# Substitutions in a nanobody directed at MPN domain-containing protein

Target, MPN domain-containing protein: MVQMKQEFIEEMVAHAKADLPNECCGILAGPDGKVMKVYRMSNVEASPFRFVMDPGELVQIDTEAGENGWELLAIYHSHTRSEAYPSDTDVRIAGGTAGLWPDVRYVLVSLMDMDDPSVRIFDITNDVVTEEPLEVV

Starting nanobody binder (numbered sequentially along the chain): QVQLQESGGGLVQAGGSLRLSCAASGYTSNILFMGWYRQAPGKEREFVAAILGEGSTRYADSVKGRFTISRDNAKNTVYLQMNSLKPEDTAVYYCAANKLVRGDFVNYWGQGTQVTVSS

Here is the predicted structure of the unmutated complex.
Amino acid sequence: MVQMKQEFIEEMVAHAKADLPNECCGILAGPDGKVMKVYRMSNVEASPFRFVMDPGELVQIDTEAGENGWELLAIYHSHTRSEAYPSDTDVRIAGGTAGLWPDVRYVLVSLMDMDDPSVRIFDITNDVVTEEPLEVV
Amino acid sequence: QVQLQESGGGLVQAGGSLRLSCAASGYTSNILFMGWYRQAPGKEREFVAAILGEGSTRYADSVKGRFTISRDNAKNTVYLQMNSLKPEDTAVYYCAANKLVRGDFVNYWGQGTQVTVSS
């Protein structure tokens, strides 16, 4: 289970708003399922409809997290006009990196309601989407 | 396209060592990681080890402390040093390169090299 303080949810929402009209993406990292840092990433697609992580940035984040004794806990991205639920494209993207990070979770930030952003967390394994509780600590 | 060629497999007694090599050729830009997976008869392919660019290494729990992955950037070659081999390590070992292609991370695979550990 991924656990985080409210400040990290607020950081992801702030990132999502800052990147409008494009989808944002990033990494949550920390030890033992506890988020210690939000890493904002560039969306190399620069698209309001999908996200693409930069492989160089991902390598840098993984290296820094490892130096702190942390693991990559979740990949997050935003939906600019739709609900916080993985699209077919999101499931395909998850499949592309699952071989290296099989335990990583997927966090969706929806800005469909700008005054009440939605944040949901999912396991995506073998194309099966399972929602999990978001544990705020 | 990336082409991967493994070498170094073979038969070894338990407790022995082998070193696998994987040479990459072709278009090697935008690689996220290179690494090794293995498949024993009747089982699914499983992760063994990976190296991410110039960055961190990752290992399956079953091989930590016994296997070491490394890379020679000048040769575009990744190595897997396998020490303290056990019969459970018997499998076809596949080199993998994961690369960003048109917005997706795509796995490229070698043809595999057999590793057999006798008791």
């Amino acid at each position: 289970m991924v656990q985080m303080k409210q400040e990290f949810i607020e950081e992801m929402v702030a990132h999502a708003k800052a990147d409008l009209p494009n989808e944002c993406c990033g990494i949550l990292a920390g030890p033992d399922g506890k988020v210690m840092k939000v890493y904002r990433m560039s969306n190399v697609e620069a698209s309001p409809f999908r996200f693409v992580m930069d492989p160089g940035e991902l390598v840098q984040i993984d290296t820094e997290a490892g130096e702190n004794g942390w693991e990559l806990l979740a990949i997050y991205h935003s939906h600019t006009r739709s609900e916080a639920y993985p699209s077919d494209t999101d499931v395909r993207i998850a499949g592309g990196t699952a071989g290296l990070w099989p335990d990583v979770r997927y966090v969706l930030v929806s800005l469909m309601d700008m005054d009440d952003p939605s944040v949901r967390i999912f396991d995506i394994t073998n194309d099966v989407v399972t929602e999990e509780p978001l544990e705020v600590v | 396209q990336v082409q991967l060629q493994e070498s170094g497999g073979g038969l070894v007694q338990a407790g022995g060592s082998l070193r696998l090599s994987c040479a990459a050729s072709g278009y090697t830009s935008n690689i996220l990681f290179m690494g090794w997976y293995r498949q024993a008869p009747g089982k699914e392919r499983e992760f063994v080890a990976a190296i991410l660019g110039e960055g961190s290494t990752r290992y399956a729990d079953s091989v930590k402390g016994r296997f070491t992955i490394s890379r020679d950037n000048a040769k575009n070659t990744v190595y897997l040093q396998m020490n303290s081999l056990k019969p459970e390590d018997t499998a076809v070992y596949y080199c993998a390169a994961n690369k960003l292609v048109r917005g997706d991370f795509v796995n490229y695979w070698g043809q595999g090299t057999q590793v057999t550990v006798s008791s």

All structures, and each substitution's effect on binding, were computed rather than measured.

## L52F

The binder bearing L52F fell far short of the starting design in predicted binding. Leu52, in CDR2, had nestled against target Val59, Asp62, Leu100 and Trp101. The mutant could not be placed reliably; the ring may have been too bulky for this site.

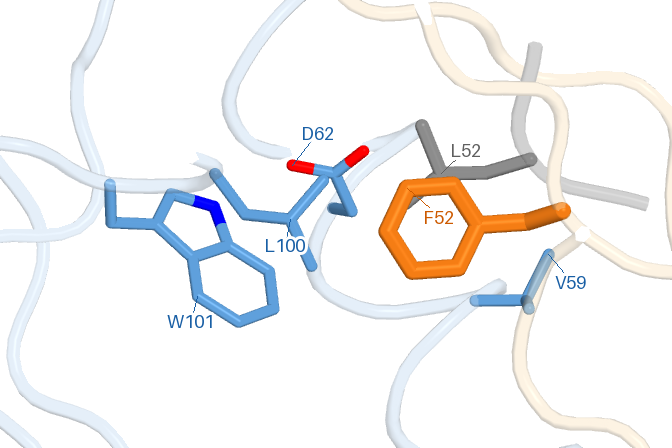
L52F with target Val59, Asp62, Leu100 and Trp101 (old side chain gray, new orange, target residues blue). Throughout, dashed lines are the polar contacts of just the one model drawn; the text goes by what most predictions agree on, which may be fewer bonds.

## R58M

Under R58M, modelled binding was much worse. Arg58, in CDR2, had formed a salt bridge with target Asp62 and rested against target Leu100. Methionine kept a long aliphatic chain but lacked the charged, hydrogen-bonding tip, a plausible cause, although no dependable pose emerged.

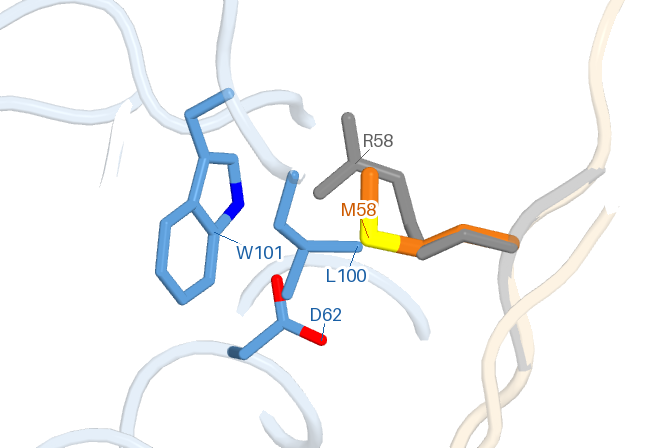
R58M overlaid on the earlier pose, with target Asp62, Leu100 and Trp101.

## D104E

With D104E, the predicted association seemed to hold. Asp104, in CDR3, had formed salt bridges with target Arg50 and Arg92. The longer glutamate paired only with Arg92, suggesting that the Arg50 bridge was dispensable. The substitution was not kept.

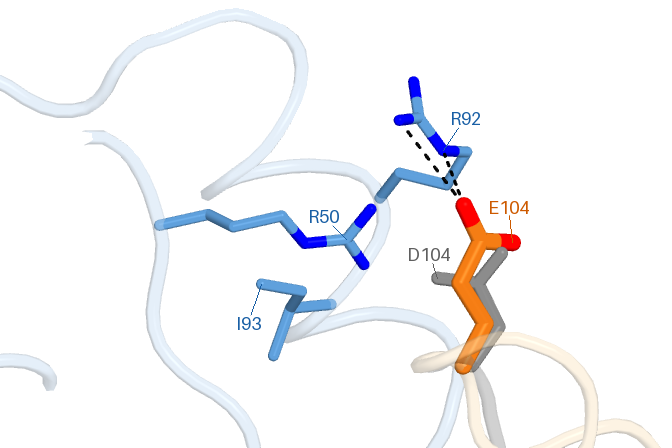
D104E with target Arg50, Arg92 and Ile93.

## S56L

Predicted affinity for the S56L mutant dropped sharply. Ser56, in CDR2, had hydrogen-bonded to target Asp62. The mutant's placement was uncertain, but a bulky hydrocarbon would probably suit that carboxylate less well than a small hydroxyl.

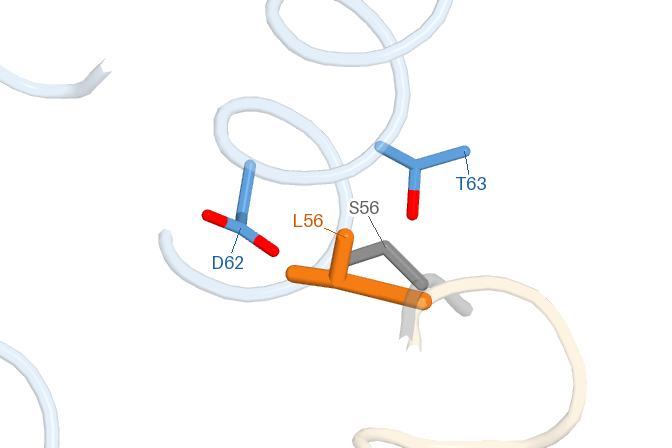
S56L overlaid on the earlier pose, with target Asp62 and Thr63.

## F33V

Computed binding after F33V was far worse than that of the starting design. Phe33, in CDR1, had lain against target Leu100. Valine may have been too short to maintain this hydrophobic contact, though no reliable complex was obtained.

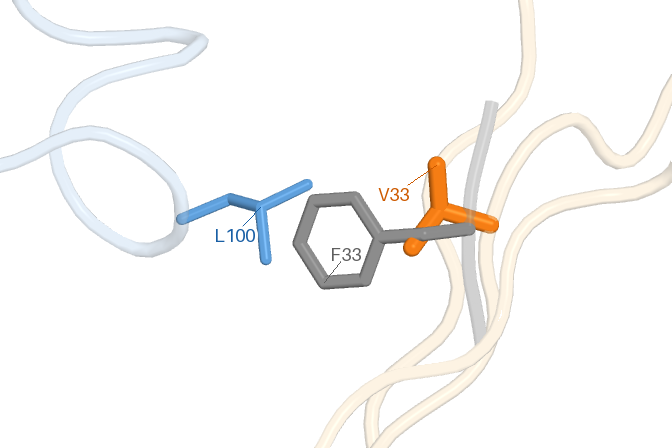
F33V overlaid on the earlier pose, with target Leu100.

## T57P and V101G

The binder bearing T57P and V101G was predicted to greatly underperform the starting design. Neither Thr57 (CDR2) nor Val101 (CDR3) had touched the target consistently, and the mutant's pose was uncertain, so contacts offered no explanation. Proline's rigidity or glycine's flexibility might have disturbed a loop.

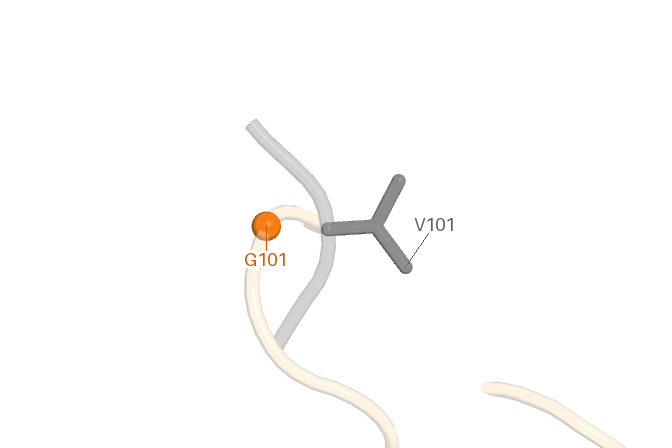
V101G overlaid on the earlier pose, with no target residue near enough to draw.

## G55H and T57K

Under G55H and T57K, both in CDR2, predicted binding was better, and the pair was carried forward. Gly55 had lacked a stable contact, whereas His55 made a backbone hydrogen bond to target Asp62 and leaned on target Gly66. Binder position 57 had no lasting contact before or after.

The pose also shifted. Binder Phe33 gained target Trp101, binder Ala50 met target Leu100, and framework Phe47 moved from target Leu100 to Pro102, while binder Leu32 left target Leu58 and Trp101. The gain may have reflected this repacking and could not be assigned to either substitution alone.

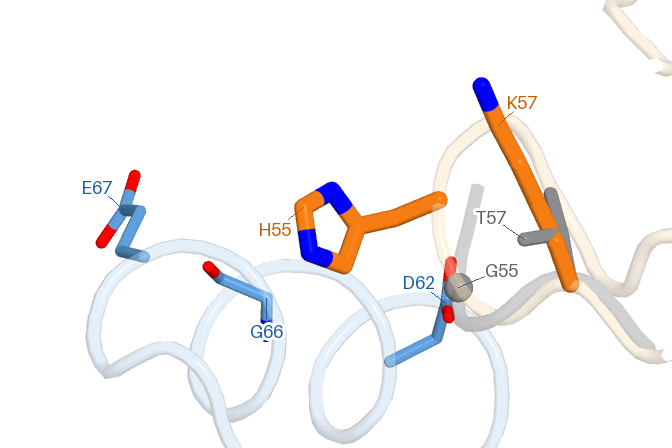
G55H and T57K, with the old binder overlaid on the new pose, beside target Asp62, Gly66 and Glu67.

## F105I

With F105I, the modelled association appeared about unchanged. Phe105, in CDR3, had covered target Met53, Gly96 and Thr97; isoleucine reached only Gly96. In possible compensation, binder Leu100 met target Val52 and binder Asn107 hydrogen-bonded to the target Gly96 backbone. Phenylalanine was retained.

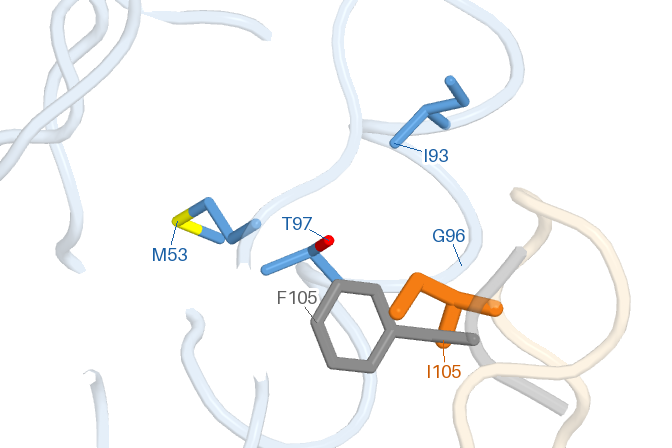
F105I with target Met53, Ile93, Gly96 and Thr97.

## R58E

Predicted affinity for the R58E mutant fell steeply. In the shifted pose, binder Arg58 had hydrogen-bonded to the backbone of target Leu72. Glutamate lost that bond and lay against target Trp101, Pro102 and Asp103. Repulsion from Asp103 probably compounded the loss of arginine's hydrogen-bond donors.

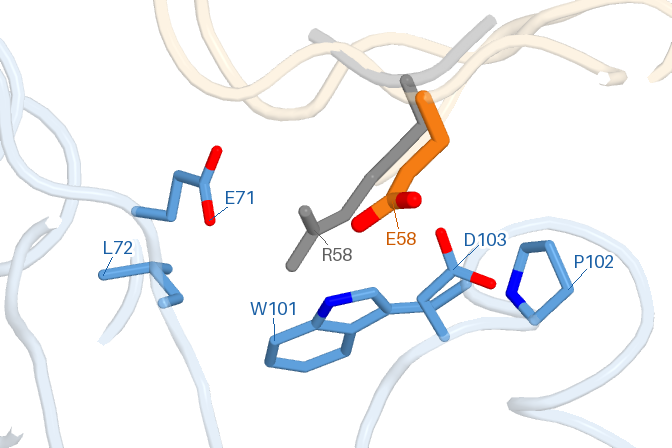
R58E with target Glu71, Leu72, Trp101, Pro102 and Asp103.

## L100M

Computed binding after L100M was on par with that of the best design so far. At this CDR3 position, both hydrophobic side chains touched target Pro55. Binder Arg58 traded its bond to target Leu72 for a salt bridge with target Asp103, and binder His55 left target Gly66. The substitution was not adopted.

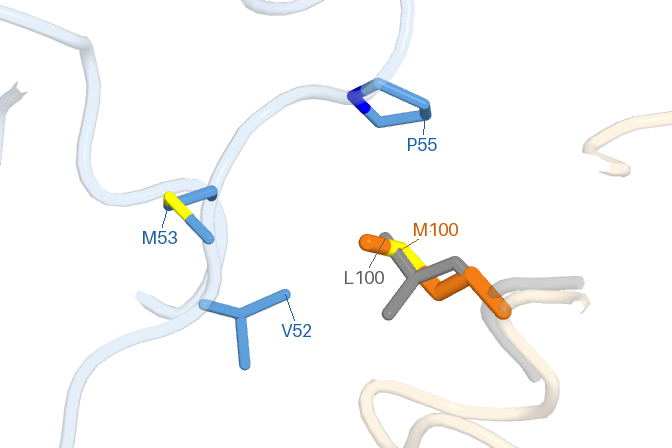
Binder L100M with target Val52, Met53 and Pro55.

## H55Q and R58N

The binder bearing H55Q and R58N trailed the best design so far by a wide margin in predicted binding. Binder His55 had engaged target Asp62 and Gly66, and binder Arg58 the target Leu72 backbone. No trustworthy pose was found. Asparagine may have lacked arginine's reach, but the two effects could not be separated.

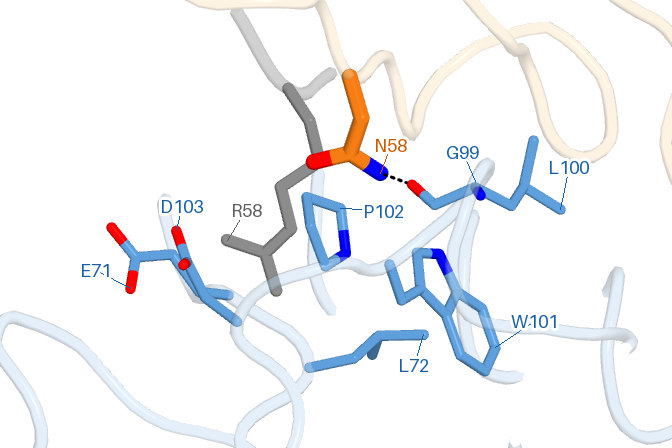
R58N with nearby target residues, including Leu72, Trp101, Pro102 and Asp103.

## N107P

Under N107P, modelled binding improved, and the substitution was carried forward. Asn107, in CDR3, had only grazed target Gly96 and Leu100. Proline made no persistent contact, although binder Phe47 regained target Leu100. The benefit was presumably indirect, perhaps through a stiffer loop.

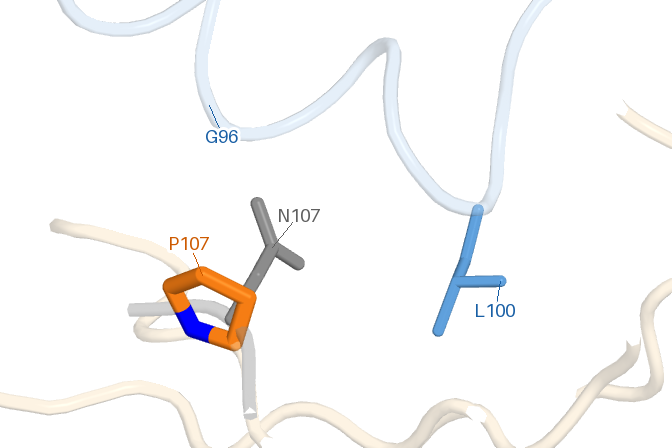
N107P with target Gly96 and Leu100.

## S56Q and F105Q

With S56Q and F105Q, the predicted association seemed to deteriorate. Binder Gln56 kept the backbone hydrogen bond to target Asp62 but lost serine's additional bond to it, while gaining bonds to the target Trp70 and Leu72 backbones. Binder Gln105 gave up phenylalanine's packing against target Met53 and Thr97. Among other rearrangements, binder Phe47 and Asn98 left target Leu100. The new polar contacts apparently did not offset these losses; either substitution could have been responsible.

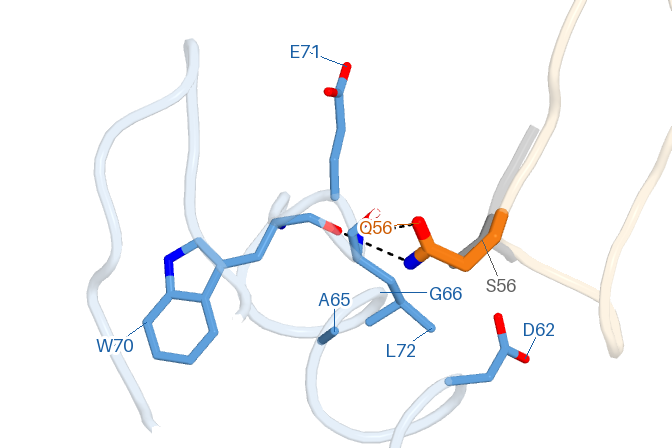
S56Q with target residues including Asp62, Trp70, Glu71 and Leu72.

## M34L

Predicted affinity for the M34L mutant went down markedly. Neither residue at this CDR1 position made sustained contact with the target, so the interface did not explain the result. This side chain usually points into the nanobody core, where a branched replacement might have displaced neighbouring Phe33.

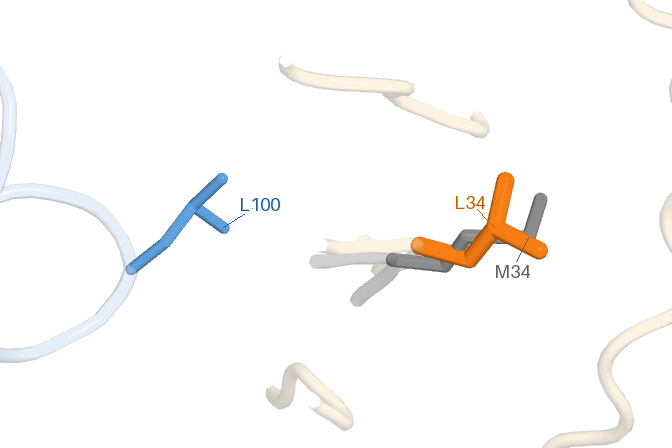
M34L with target Leu100.

## R58V

Computed binding after R58V was much worse than that of the best design so far. Binder Arg58 had bonded to the target Leu72 backbone and touched target Trp101; valine instead met target Pro102 and Asp103. Together with the methionine and glutamate mutants, this suggested that packing could not replace a long, cationic hydrogen-bond donor.

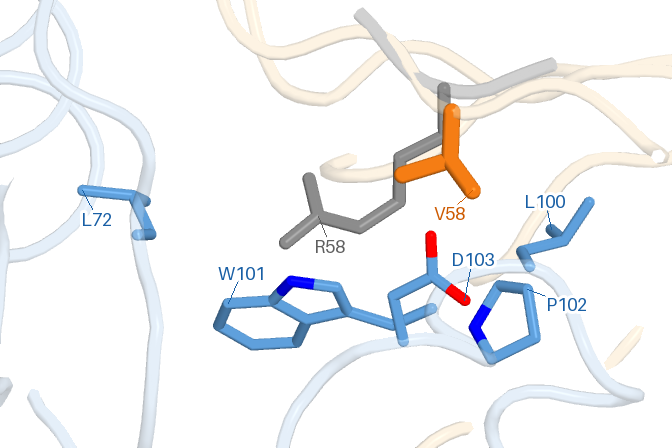
R58V with target Leu72, Leu100, Trp101, Pro102 and Asp103.

## S29F and D104E

The binder bearing S29F and D104E was predicted to perform like the best design so far. Position 29, in CDR1, formed no regular contact with either side chain. Binder Glu104 preserved the salt bridge to target Arg92 and added contact with target Ile93, while binder Asn30 reached target Pro55. Either acid again appeared adequate, and neither substitution was kept.

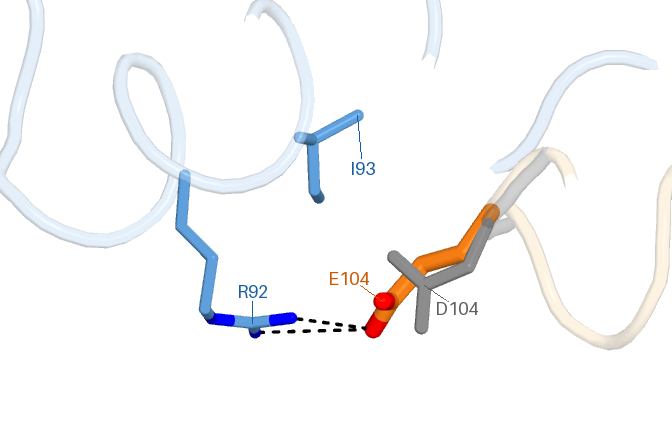
D104E with target Arg92 and Ile93.

## F33Y and H55R

Under F33Y and H55R, expected binding was far worse. Binder Phe33 had adjoined target Leu100 and Trp101, and binder His55 had lain along the target helix at Asp62, Thr63 and Gly66. A hydroxyl in the hydrophobic patch or a longer side chain against the helix might have interfered, but without a reliable pose or separate mutants the cause remained open.

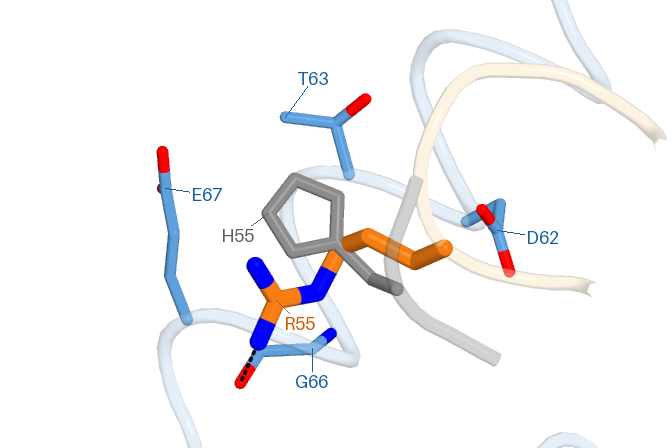
H55R with target Asp62, Thr63, Gly66 and Glu67.

## E54R

With E54R, the modelled association seemed to improve, and the substitution was kept. Glu54, in CDR2, had scarcely reached target Asp62, whereas Arg54 made a backbone hydrogen bond to it. No salt bridge was seen, but replacing a negative charge with a positive one near this acidic residue may have eased the loop's approach.

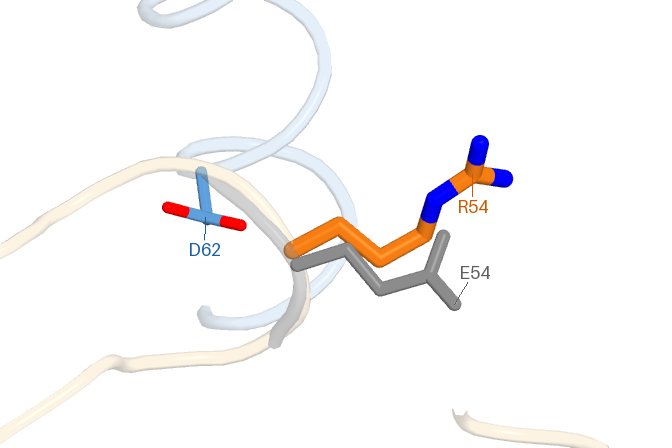
E54R with target Asp62.

## The design combining E54R, G55H, T57K and N107P

The best design overall carried these four substitutions. It was predicted to bind far better than the starting nanobody, with a confidently modelled interface.

Final sequence: QVQLQESGGGLVQAGGSLRLSCAASGYTSNILFMGWYRQAPGKEREFVAAILGRHSKRYADSVKGRFTISRDNAKNTVYLQMNSLKPEDTAVYYCAANKLVRGDFVPYWGQGTQVTVSS

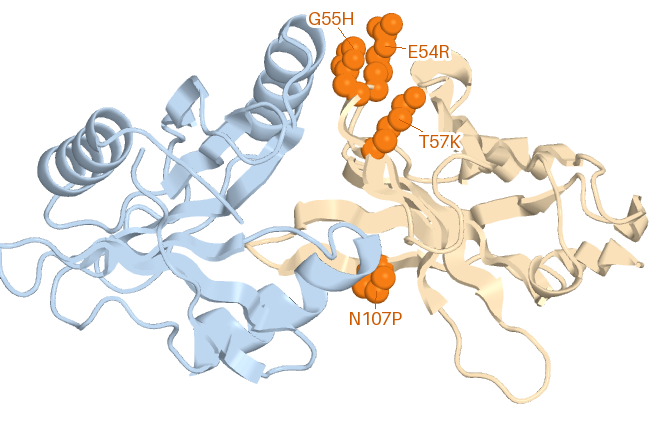
The final complex, with the target pale blue, the binder pale orange and the substituted side chains as orange spheres.

## What the predictions favored

The predictions favored a CDR2 that hydrogen-bonded to target Asp62 through binder positions 54 to 56: arginine rather than glutamate at 54, histidine at 55 (introduced together with Lys57) and a small hydroxyl at 56. Arginine was preferred at binder position 58, where it reached the target Leu72 backbone and Asp103.

Hydrophobic contacts centred on target Leu100, surrounded by binder Phe33, Phe47, Ala50, Ala96 and Asn98, with binder Tyr37 bonded to the adjacent target Gly99 backbone. In CDR3, either acid at 104 paired with target Arg92, leucine or methionine served at 100, phenylalanine or isoleucine served at 105, and proline was preferred at 107.

The changes to avoid in the binder, according to the predictions, were replacing Arg58, shrinking Phe33, enlarging Leu52 to an aromatic ring, placing a bulky hydrophobe at 56, and exchanging Met34 even for leucine.